User: What surface does the binder cover on this target, a bacterial luciferase-like domain-containing protein?

Target sequence: MRAYLDAMDRAASSAPEPEAEPRRMLAALGPRMLELAAERSLGAHPYFVPVEHTAFARARLGPEPVLVVEQTAVLETDPAEARRIARLFAVDYLQTPNYARNLRRMGWSDQDIAGQGSDALIDAVVVWGDVDRIASRVREHLQAGADHVCVQVVSEDETDVCLKELAELAPALLDL

Starting minibinder: MRFRFNLVFLHVSKDEPFLVRIKYFRRDGKSFARVTAYDRDDNKIREAPIELDDDDFGGVAFAIDPDGNLIVVYGP

The two are predicted to dock like this:
């Protein structure tokens, strides 16, 4: 934790001035927060959600509010390696009460959520595979009611923003 | 949760897709995120710093609407 704060302090030397107040969305997961997002903001931006949550969120928001769904992706086809990498990102979410509660709301059992998560749960919230598999998951969210899917590629190296992988994915994702 | 100072997202929609880069930094004791959006041809279509408070750090995300306005997403 301290190293992150120190690195942030070193990075600030040339920031431009803040612009005018931006529009707002909420990282709403549950029905009450989704309703609030629809009433008091442009909409919702859920993280760490399965496709069935996207349909749930659209229904609770109504047709007009913006729904932007974050989808973490791992560009790796070996199941054991892909799930290992996916769990590096998933474990903190699974230990966070509002995310665990949201997965229970979607019908996932305590056994699925416990520890590092079952394989089925990991596969539902982190997409992994080749380009076509990741594009298929993005399409599922769009068909379930997302206006945007915000794809983040991750790897074992937490400092890697995976620009090479994003460039590999982009042609397939831009043709959806 | 793994904290990262440099994040990149590909926003996919039915309209024009865009790439968003987020770089976190501090200045004068305050936290900021520099948000840059690029179109499919790698042209920068928006860039802005967004000041964060301590409660927003690590739980804030960003999007760009079709008109180029920056949208700040506040987390749980």
């Amino acid at each position: 934790m301290r190293a992150y704060l120190d690195a942030m302090d070193r990075a600030a030397s040339s920031a431009p001035e803040p612009e005018a107040e931006p529009r707002r969305m909420l990282a709403a997961l549950g029905p009450r927060m989704l309703e609030l997002a629809a009433e008091r903001s442009l909409g919702a931006h859920p993280y760490f959600v399965p496709v069935e949550h996207t349909a749930f969120a659209r229904a609770r928001l109504g047709p007009e509010p913006v729904l932007v769904v974050e989808q973490t992706a791992v560009l790796e086809t070996d199941p054991a390696e892909a799930r290992r990498i996916a769990r590096l990102f998933a474990v903190d979410y699974l230990q966070t009460p509002n995310y665990a509660r949201n997965l229970r709301r979607m019908g996932w059992s305590d056994q699925d959520i416990a520890g590092q998560g079952s394989d089925a749960l990991i596969d539902a919230v982190v997409v992994w595979g080749d380009v076509d598999r990741i594009a298929s998951r993005v399409r599922e969210h769009l068909q379930a009611g997302a206006d945007h899917v915000c794809v983040q590629v991750v790897s074992e190296d937490e400092t890697d923003v995976c620009l090479k992988e994003l460039a590999e994915l982009a042609p397939a994702l831009l043709d959806l | 949760m793994r904290f990262r100072f440099n994040l990149v997202f590909l926003h996919v929609s039915k309209d024009e897709p865009f790439l968003v880069r987020i770089k976190y930094f501090r200045r004068d004791g305050k936290s900021f995120a520099r948000v840059t959006a690029y179109d499919r041809d790698d042209n920068k279509i928006r860039e802005a710093p967004i000041e964060l408070d301590d409660d927003d750090f690590g739980g804030v995300a960003f999007a760009i609407d079709p008109d180029g306005n920056l949208i700040v997403v506040y987390g749980p």

Advisor: The site takes in the target strands R23 to L26 and H148 to Q152, the helical stretch from L163 to L174, and loop residues such as H45, Y47 and V161. All structures and binding changes here are computed predictions, not measurements.

User: Is the variant with N to F at position 6 and V to Y at position 12 predicted to bind more poorly than the start?

Advisor: Yes, more poorly. Both substitutions put aromatic rings on the binder's first strand. Neither the start nor this variant can be placed reliably on the target, so contacts offer no explanation. The start stays.

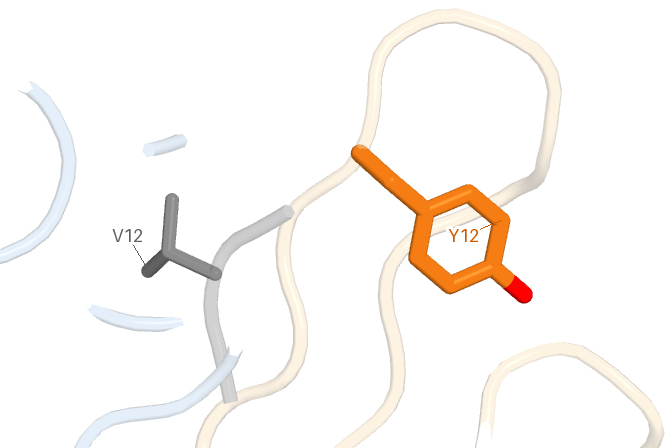
V to Y at position 12, with the old binder overlaid on the new pose and no target residue near enough to draw (old side chains are gray, new ones orange, target residues blue). The close-ups each come from a single predicted structure, whose polar contacts are dashed; the text counts only contacts that most of the models share.

User: What affinity change is expected from V to A at position 8 with A to T at position 61?

Advisor: A large increase, and a well-defined pose appears. Binder A8, on the first strand, rests against target V161, while T61, on the fifth, meets target Y47. A smaller side chain at 8 may let the strand settle closer, but the two effects cannot be separated. This becomes the best design so far.

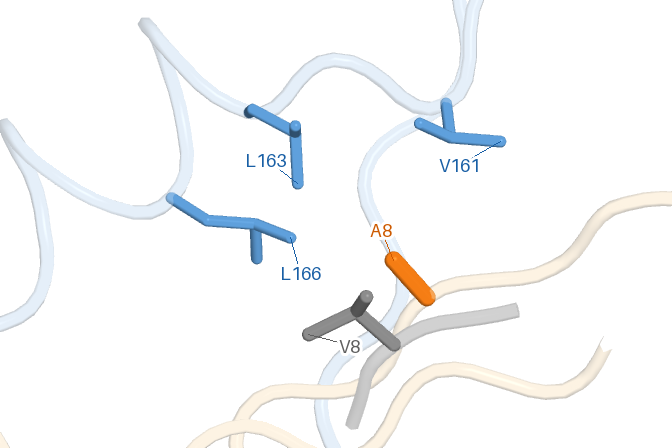
V to A at position 8, with target V161, L163 and L166.

User: In brief, what is the predicted consequence for binding of H to G at position 11 with V to E at position 72?

Advisor: A steep decline. Binder H11 lies against target H148 and C150, and V72, on the sixth strand, touches target P22 and forms backbone hydrogen bonds with R23 and M25. The variant has no reliable pose. Glycine and glutamate both favor strands less than valine does, so both pairing edges may be weakened. Neither is kept.

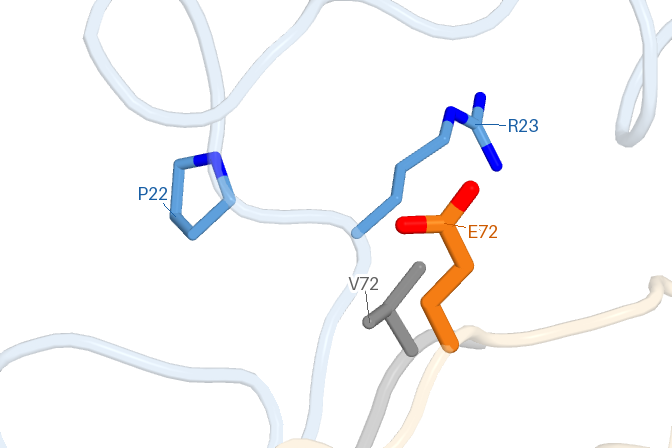
V to E at position 72, with target P22 and R23.

User: Is the variant with F to T at position 9 and L to D at position 70 predicted to be the better binder?

Advisor: No, predicted worse. Binder F9, on the first strand, covers target E70, C150 and Q152, whereas threonine reaches only Q152. Position 70, on the sixth strand, grazes target R23 either way. The pose shifts, and binder V72 loses its backbone bond to R23. The missing ring is a plausible cause, though aspartate may contribute. Both are dropped.

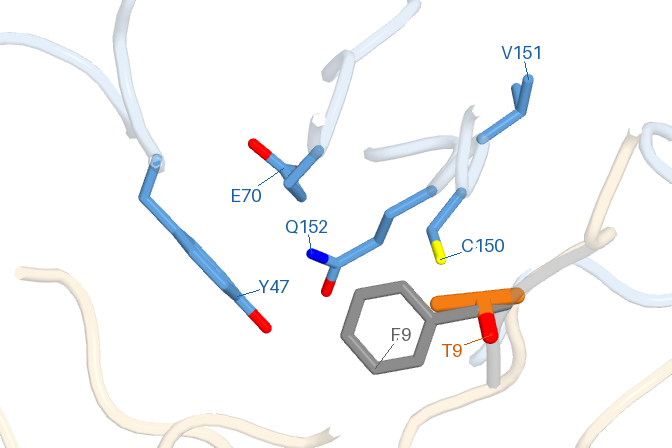
F to T at position 9, with target Y47, E70, C150, V151 and Q152.

User: Does A to Y at position 8 make a poorer predicted binder than the best design so far?

Advisor: Yes, a poorer one. Tyrosine keeps the contact with target V161 and adds L163, yet the extra contact does not pay. The space beside the first strand probably suits a small side chain, so A8 stays.

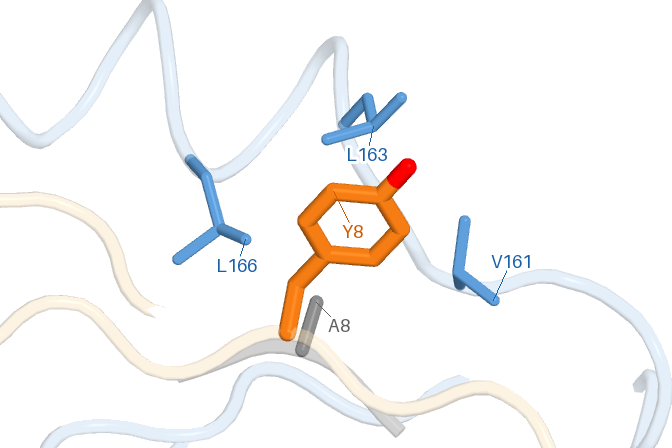
A to Y at position 8, with target V161, L163 and L166.

User: What is the expected affinity change for F to M at position 9 with L to I at position 10?

Advisor: A decrease. Methionine retains target C150 and Q152 but loses E70. Isoleucine preserves the backbone bond to target V151 and the packing against A170 and L173, and adds L166. Binder M1 also leaves target D92. A flexible chain may replace the flat ring poorly, but either substitution could be responsible, and neither is kept.

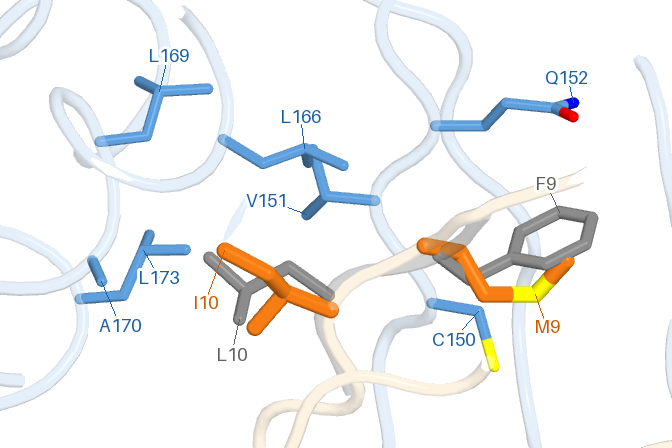
F to M at position 9 and L to I at position 10, with target C150 to Q152, L166, L169, A170 and L173.

User: What is the predicted effect on binding of Y to D at position 74?

Advisor: None. Like tyrosine, aspartate on this sixth-strand site touches target R24 and L26 and makes backbone bonds with M25 and A27. It adds a salt bridge to R24, and the pose shifts. The charge pairing may simply offset the loss of the ring. Y74 stays.

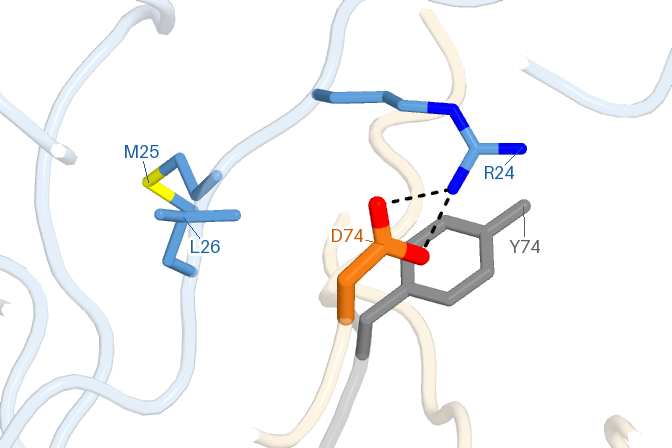
Y to D at position 74, with target R24, M25 and L26.

User: Is E to I at position 47 predicted to give the better binder?

Advisor: No, predicted worse. This position on the binder's fourth strand has no persistent contact with the target in either form, so the contacts do not explain the result. Glutamate is retained.

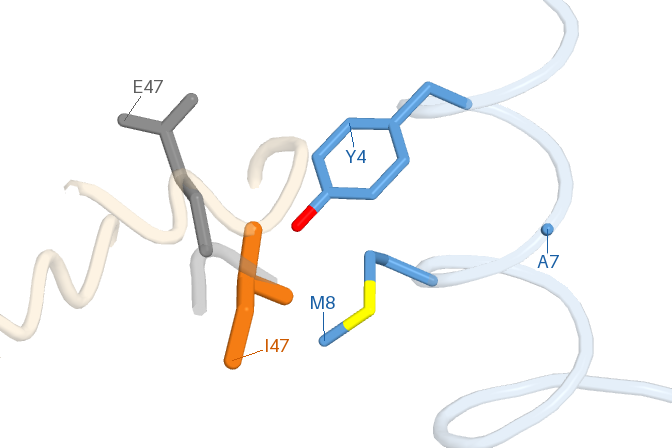
E to I at position 47, with target Y4, A7 and M8.

User: Is the variant with R to L at position 4 and L to F at position 10 expected to bind more poorly?

Advisor: Yes, far more poorly. Binder R4, in a loop, hydrogen-bonds to target Q152, while L10 pairs with V151 and fits against helical A170 and L173. With both replaced, the pose becomes uncertain. Leucine cannot make arginine's side-chain bond, and phenylalanine may crowd the helix. Both are discarded.

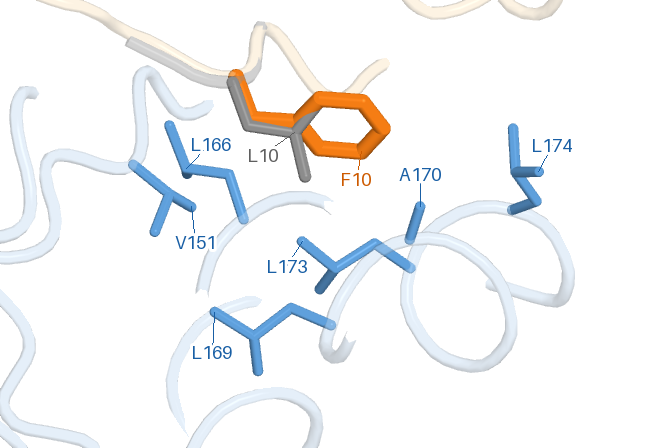
L to F at position 10, with target V151, L166, L169, A170, L173 and L174.

User: What affinity change is expected from N to E at position 69 with P to V at position 76?

Advisor: An increase. Position 69, on the sixth strand, gives up a glancing contact with target R23. At the binder's tail, proline only rests on target N98, whereas valine bonds to it through the backbone and nestles against target M1, A27 and M33. At the other end, binder M1 gains target Y47 and Y99, and R2 forms a salt bridge with target D92. Better-seated ends may explain the gain, though neither substitution is tested alone. Both are carried forward.

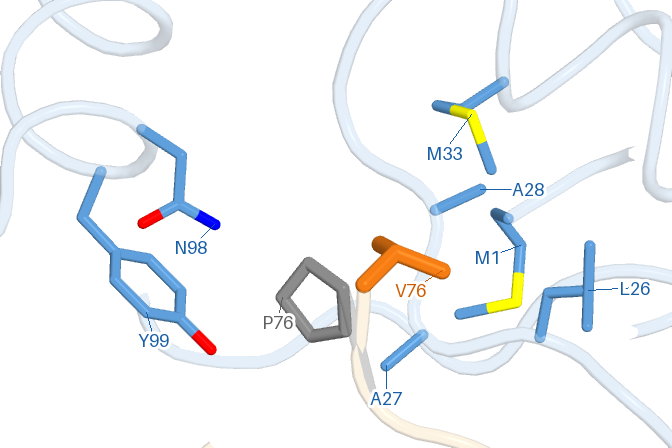
P to V at position 76, with target M1, L26 to A28, M33, N98 and Y99.

User: Briefly, what is the predicted consequence of R to T at position 4 with E to D at position 16?

Advisor: A large decline in binding. Threonine loses the hydrogen bond to target Q152, and the shorter aspartate, in a loop, only brushes target L174 where glutamate lies against it. The pose shifts, and binder M1 and R2 lose their new contacts. Both variants lacking R4 fare very badly, suggesting that it steadies this end, although each carries another substitution. Neither change is kept.

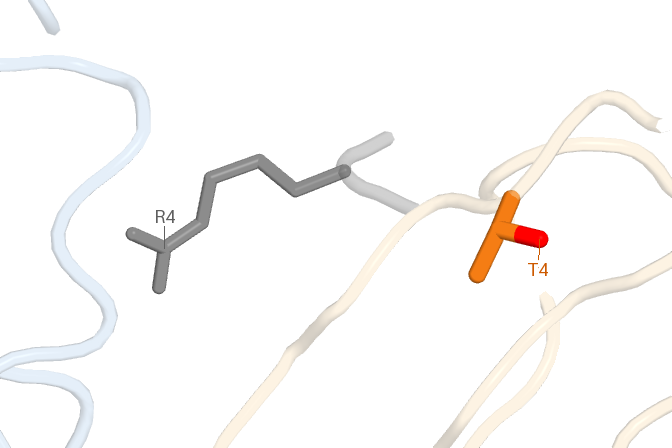
R to T at position 4, with the old binder overlaid on the new pose and no target residue near enough to draw.

User: Is F to G at position 9 with L to V at position 70 predicted to bind better?

Advisor: No, predicted worse. Glycine merely skims target C150 and Q152, which phenylalanine covers, and neighboring binder L10 loses target L166 and L169. Position 70 remains marginal, near target R23. Every variant replacing F9 falls behind, which points to a need for the ring without isolating it. F9 and L70 stay.

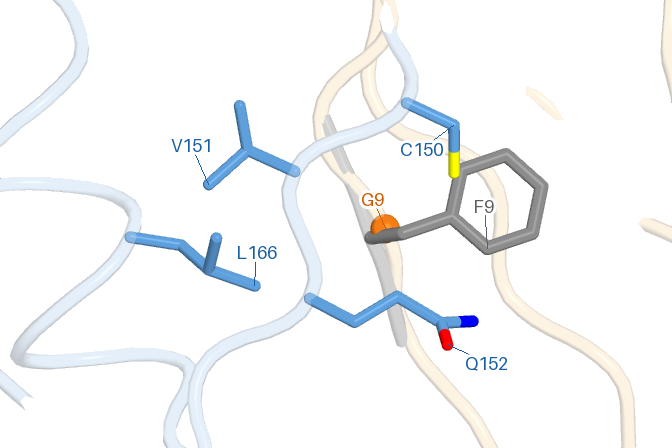
F to G at position 9, with target C150, V151, Q152 and L166.

User: Is the variant with A to V at position 63 a poorer predicted binder than the best design so far?

Advisor: No, a better one. Alanine on the fifth strand hardly reaches target H45, while valine sits firmly against it. Binder H11 also regains target C150, although some contacts with the target helix go. Valine probably fills a small gap, and its branched shape suits a strand. It is carried forward.

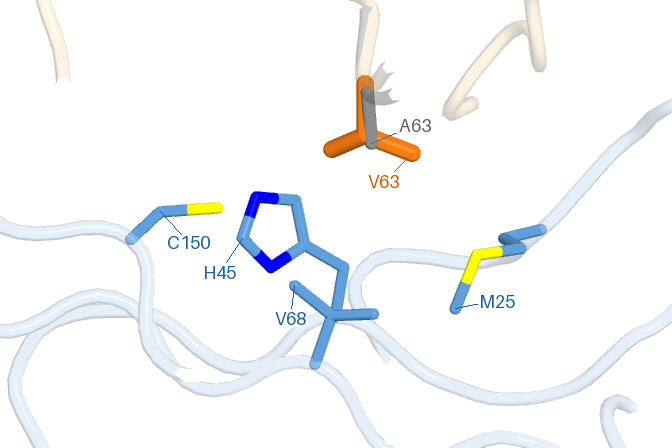
A to V at position 63, with target M25, H45, V68 and C150.

User: What is the expected affinity change for H to L at position 11 with V to L at position 72?

Advisor: A decrease. Histidine lies against target C150, but leucine makes only light contact there and with V68, H148 and V149. L72 keeps the backbone bonds to target R23 and M25, while binder M1 loses target A27. This pair alone cannot show which substitution costs more, and neither is kept.

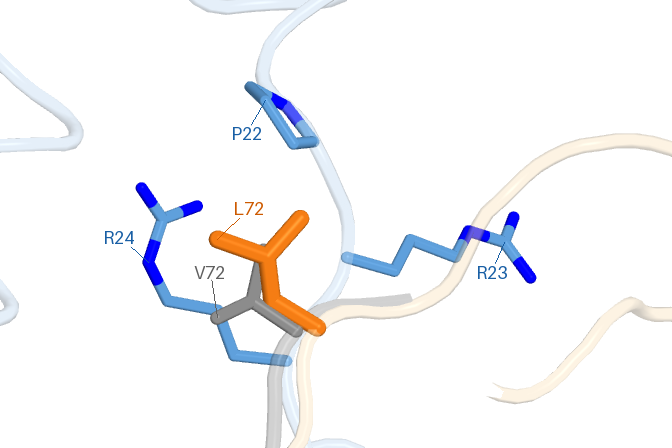
V to L at position 72 in the double variant, with target P22, R23 and R24.

User: What is the predicted effect on binding of V to L at position 72 alone?

Advisor: Decline. The same backbone bonds persist, but binder M1 loses target A27 and Y74 loses target M8, while H11 gains a hydrogen bond to H148. L72 is thus unfavorable by itself, perhaps because valine holds the strand's shape better. V72 stays.

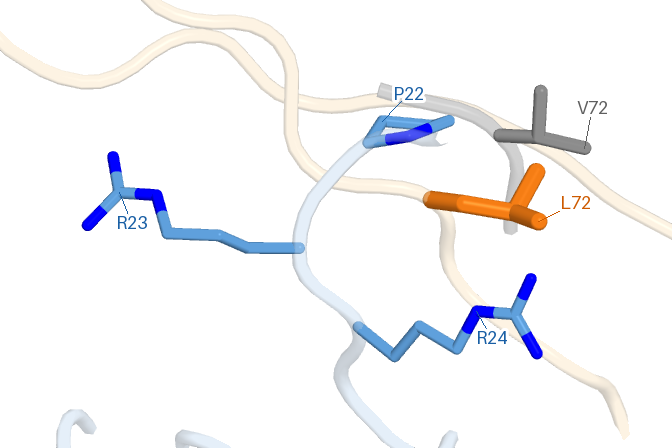
V to L at position 72 alone, with target P22, R23 and R24.

User: Is L to P at position 70 with Y to D at position 74 predicted to be the better binder?

Advisor: No, predicted worse. Proline loses the faint contact with target R23. Aspartate again forms a salt bridge with R24 and keeps the backbone bonds, but gives up tyrosine's packing on target Y4, M8 and R24. The pose shifts, loosening binder M1 and R2. Since D74 is neutral in an earlier design, strand disruption by proline is a reasonable suspect, though the ring may matter more now. Both are dropped.

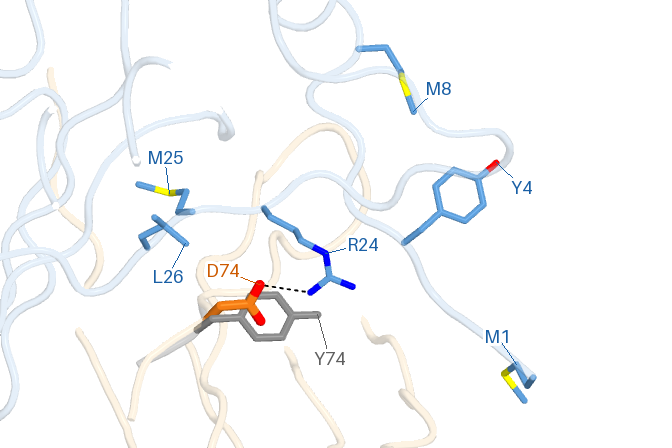
Y to D at position 74, with target M1, Y4, M8 and R24 to L26.

User: Is the variant with P to A at position 17 and E to D at position 47 expected to bind more poorly?

Advisor: No, it is predicted to bind better. Position 17, on the second strand, touches target L174 before and after, and 47 still has no lasting contact. Binder N6 gains target V161, H11 bonds to H148, and V12 trades V138 for V149, while L19 and R21 leave target L163. Removing proline may let the neighboring first strand adjust, but the credit cannot be divided. Both are kept.

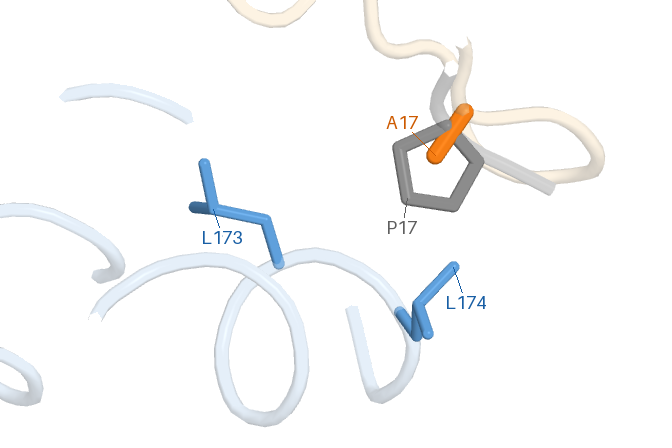
P to A at position 17, with target L173 and L174.

User: Which design is best overall, and what does this target want from a binder?

Advisor: That last variant is best, with a confidently modelled interface and far better predicted binding than the start. It carries A8, A17, D47, T61, V63, E69 and V76.

Final sequence: MRFRFNLAFLHVSKDEAFLVRIKYFRRDGKSFARVTAYDRDDNKIRDAPIELDDDDFGGVTFVIDPDGELIVVYGV

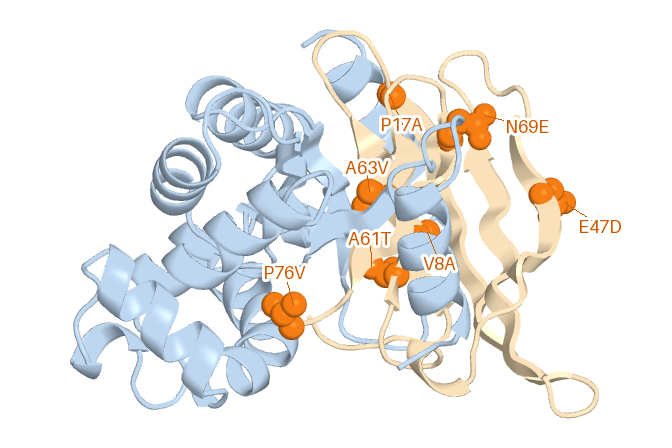
The final complex, with the target pale blue, the binder pale orange and side chains that differ from the start as orange spheres.

The predictions favor backbone pairing with both target strands: binder L10 and V12 with V151 and V149, and binder V72 and Y74 with R23, M25 and A27. On the first strand, they favor a small residue at 8 beside target V161, an aromatic ring at 9 over C150 and Q152, leucine at 10 against the helix, and histidine at 11 by H148.

Valine suits position 63 against target H45, position 72 in the paired strand, and position 76 by target A27 and M33. Binder R2 and D65 supply salt bridges to target D92 and R23, and R4 appears worth keeping. Position 74 can tolerate aspartate, with no predicted gain.

The clearest things to avoid are tyrosine at 8, leucine at 72 and isoleucine at 47. With less certainty, since the evidence comes from paired substitutions, the predictions also disfavor replacing R4 or F9, enlarging L10, and putting glycine or proline into the pairing strands.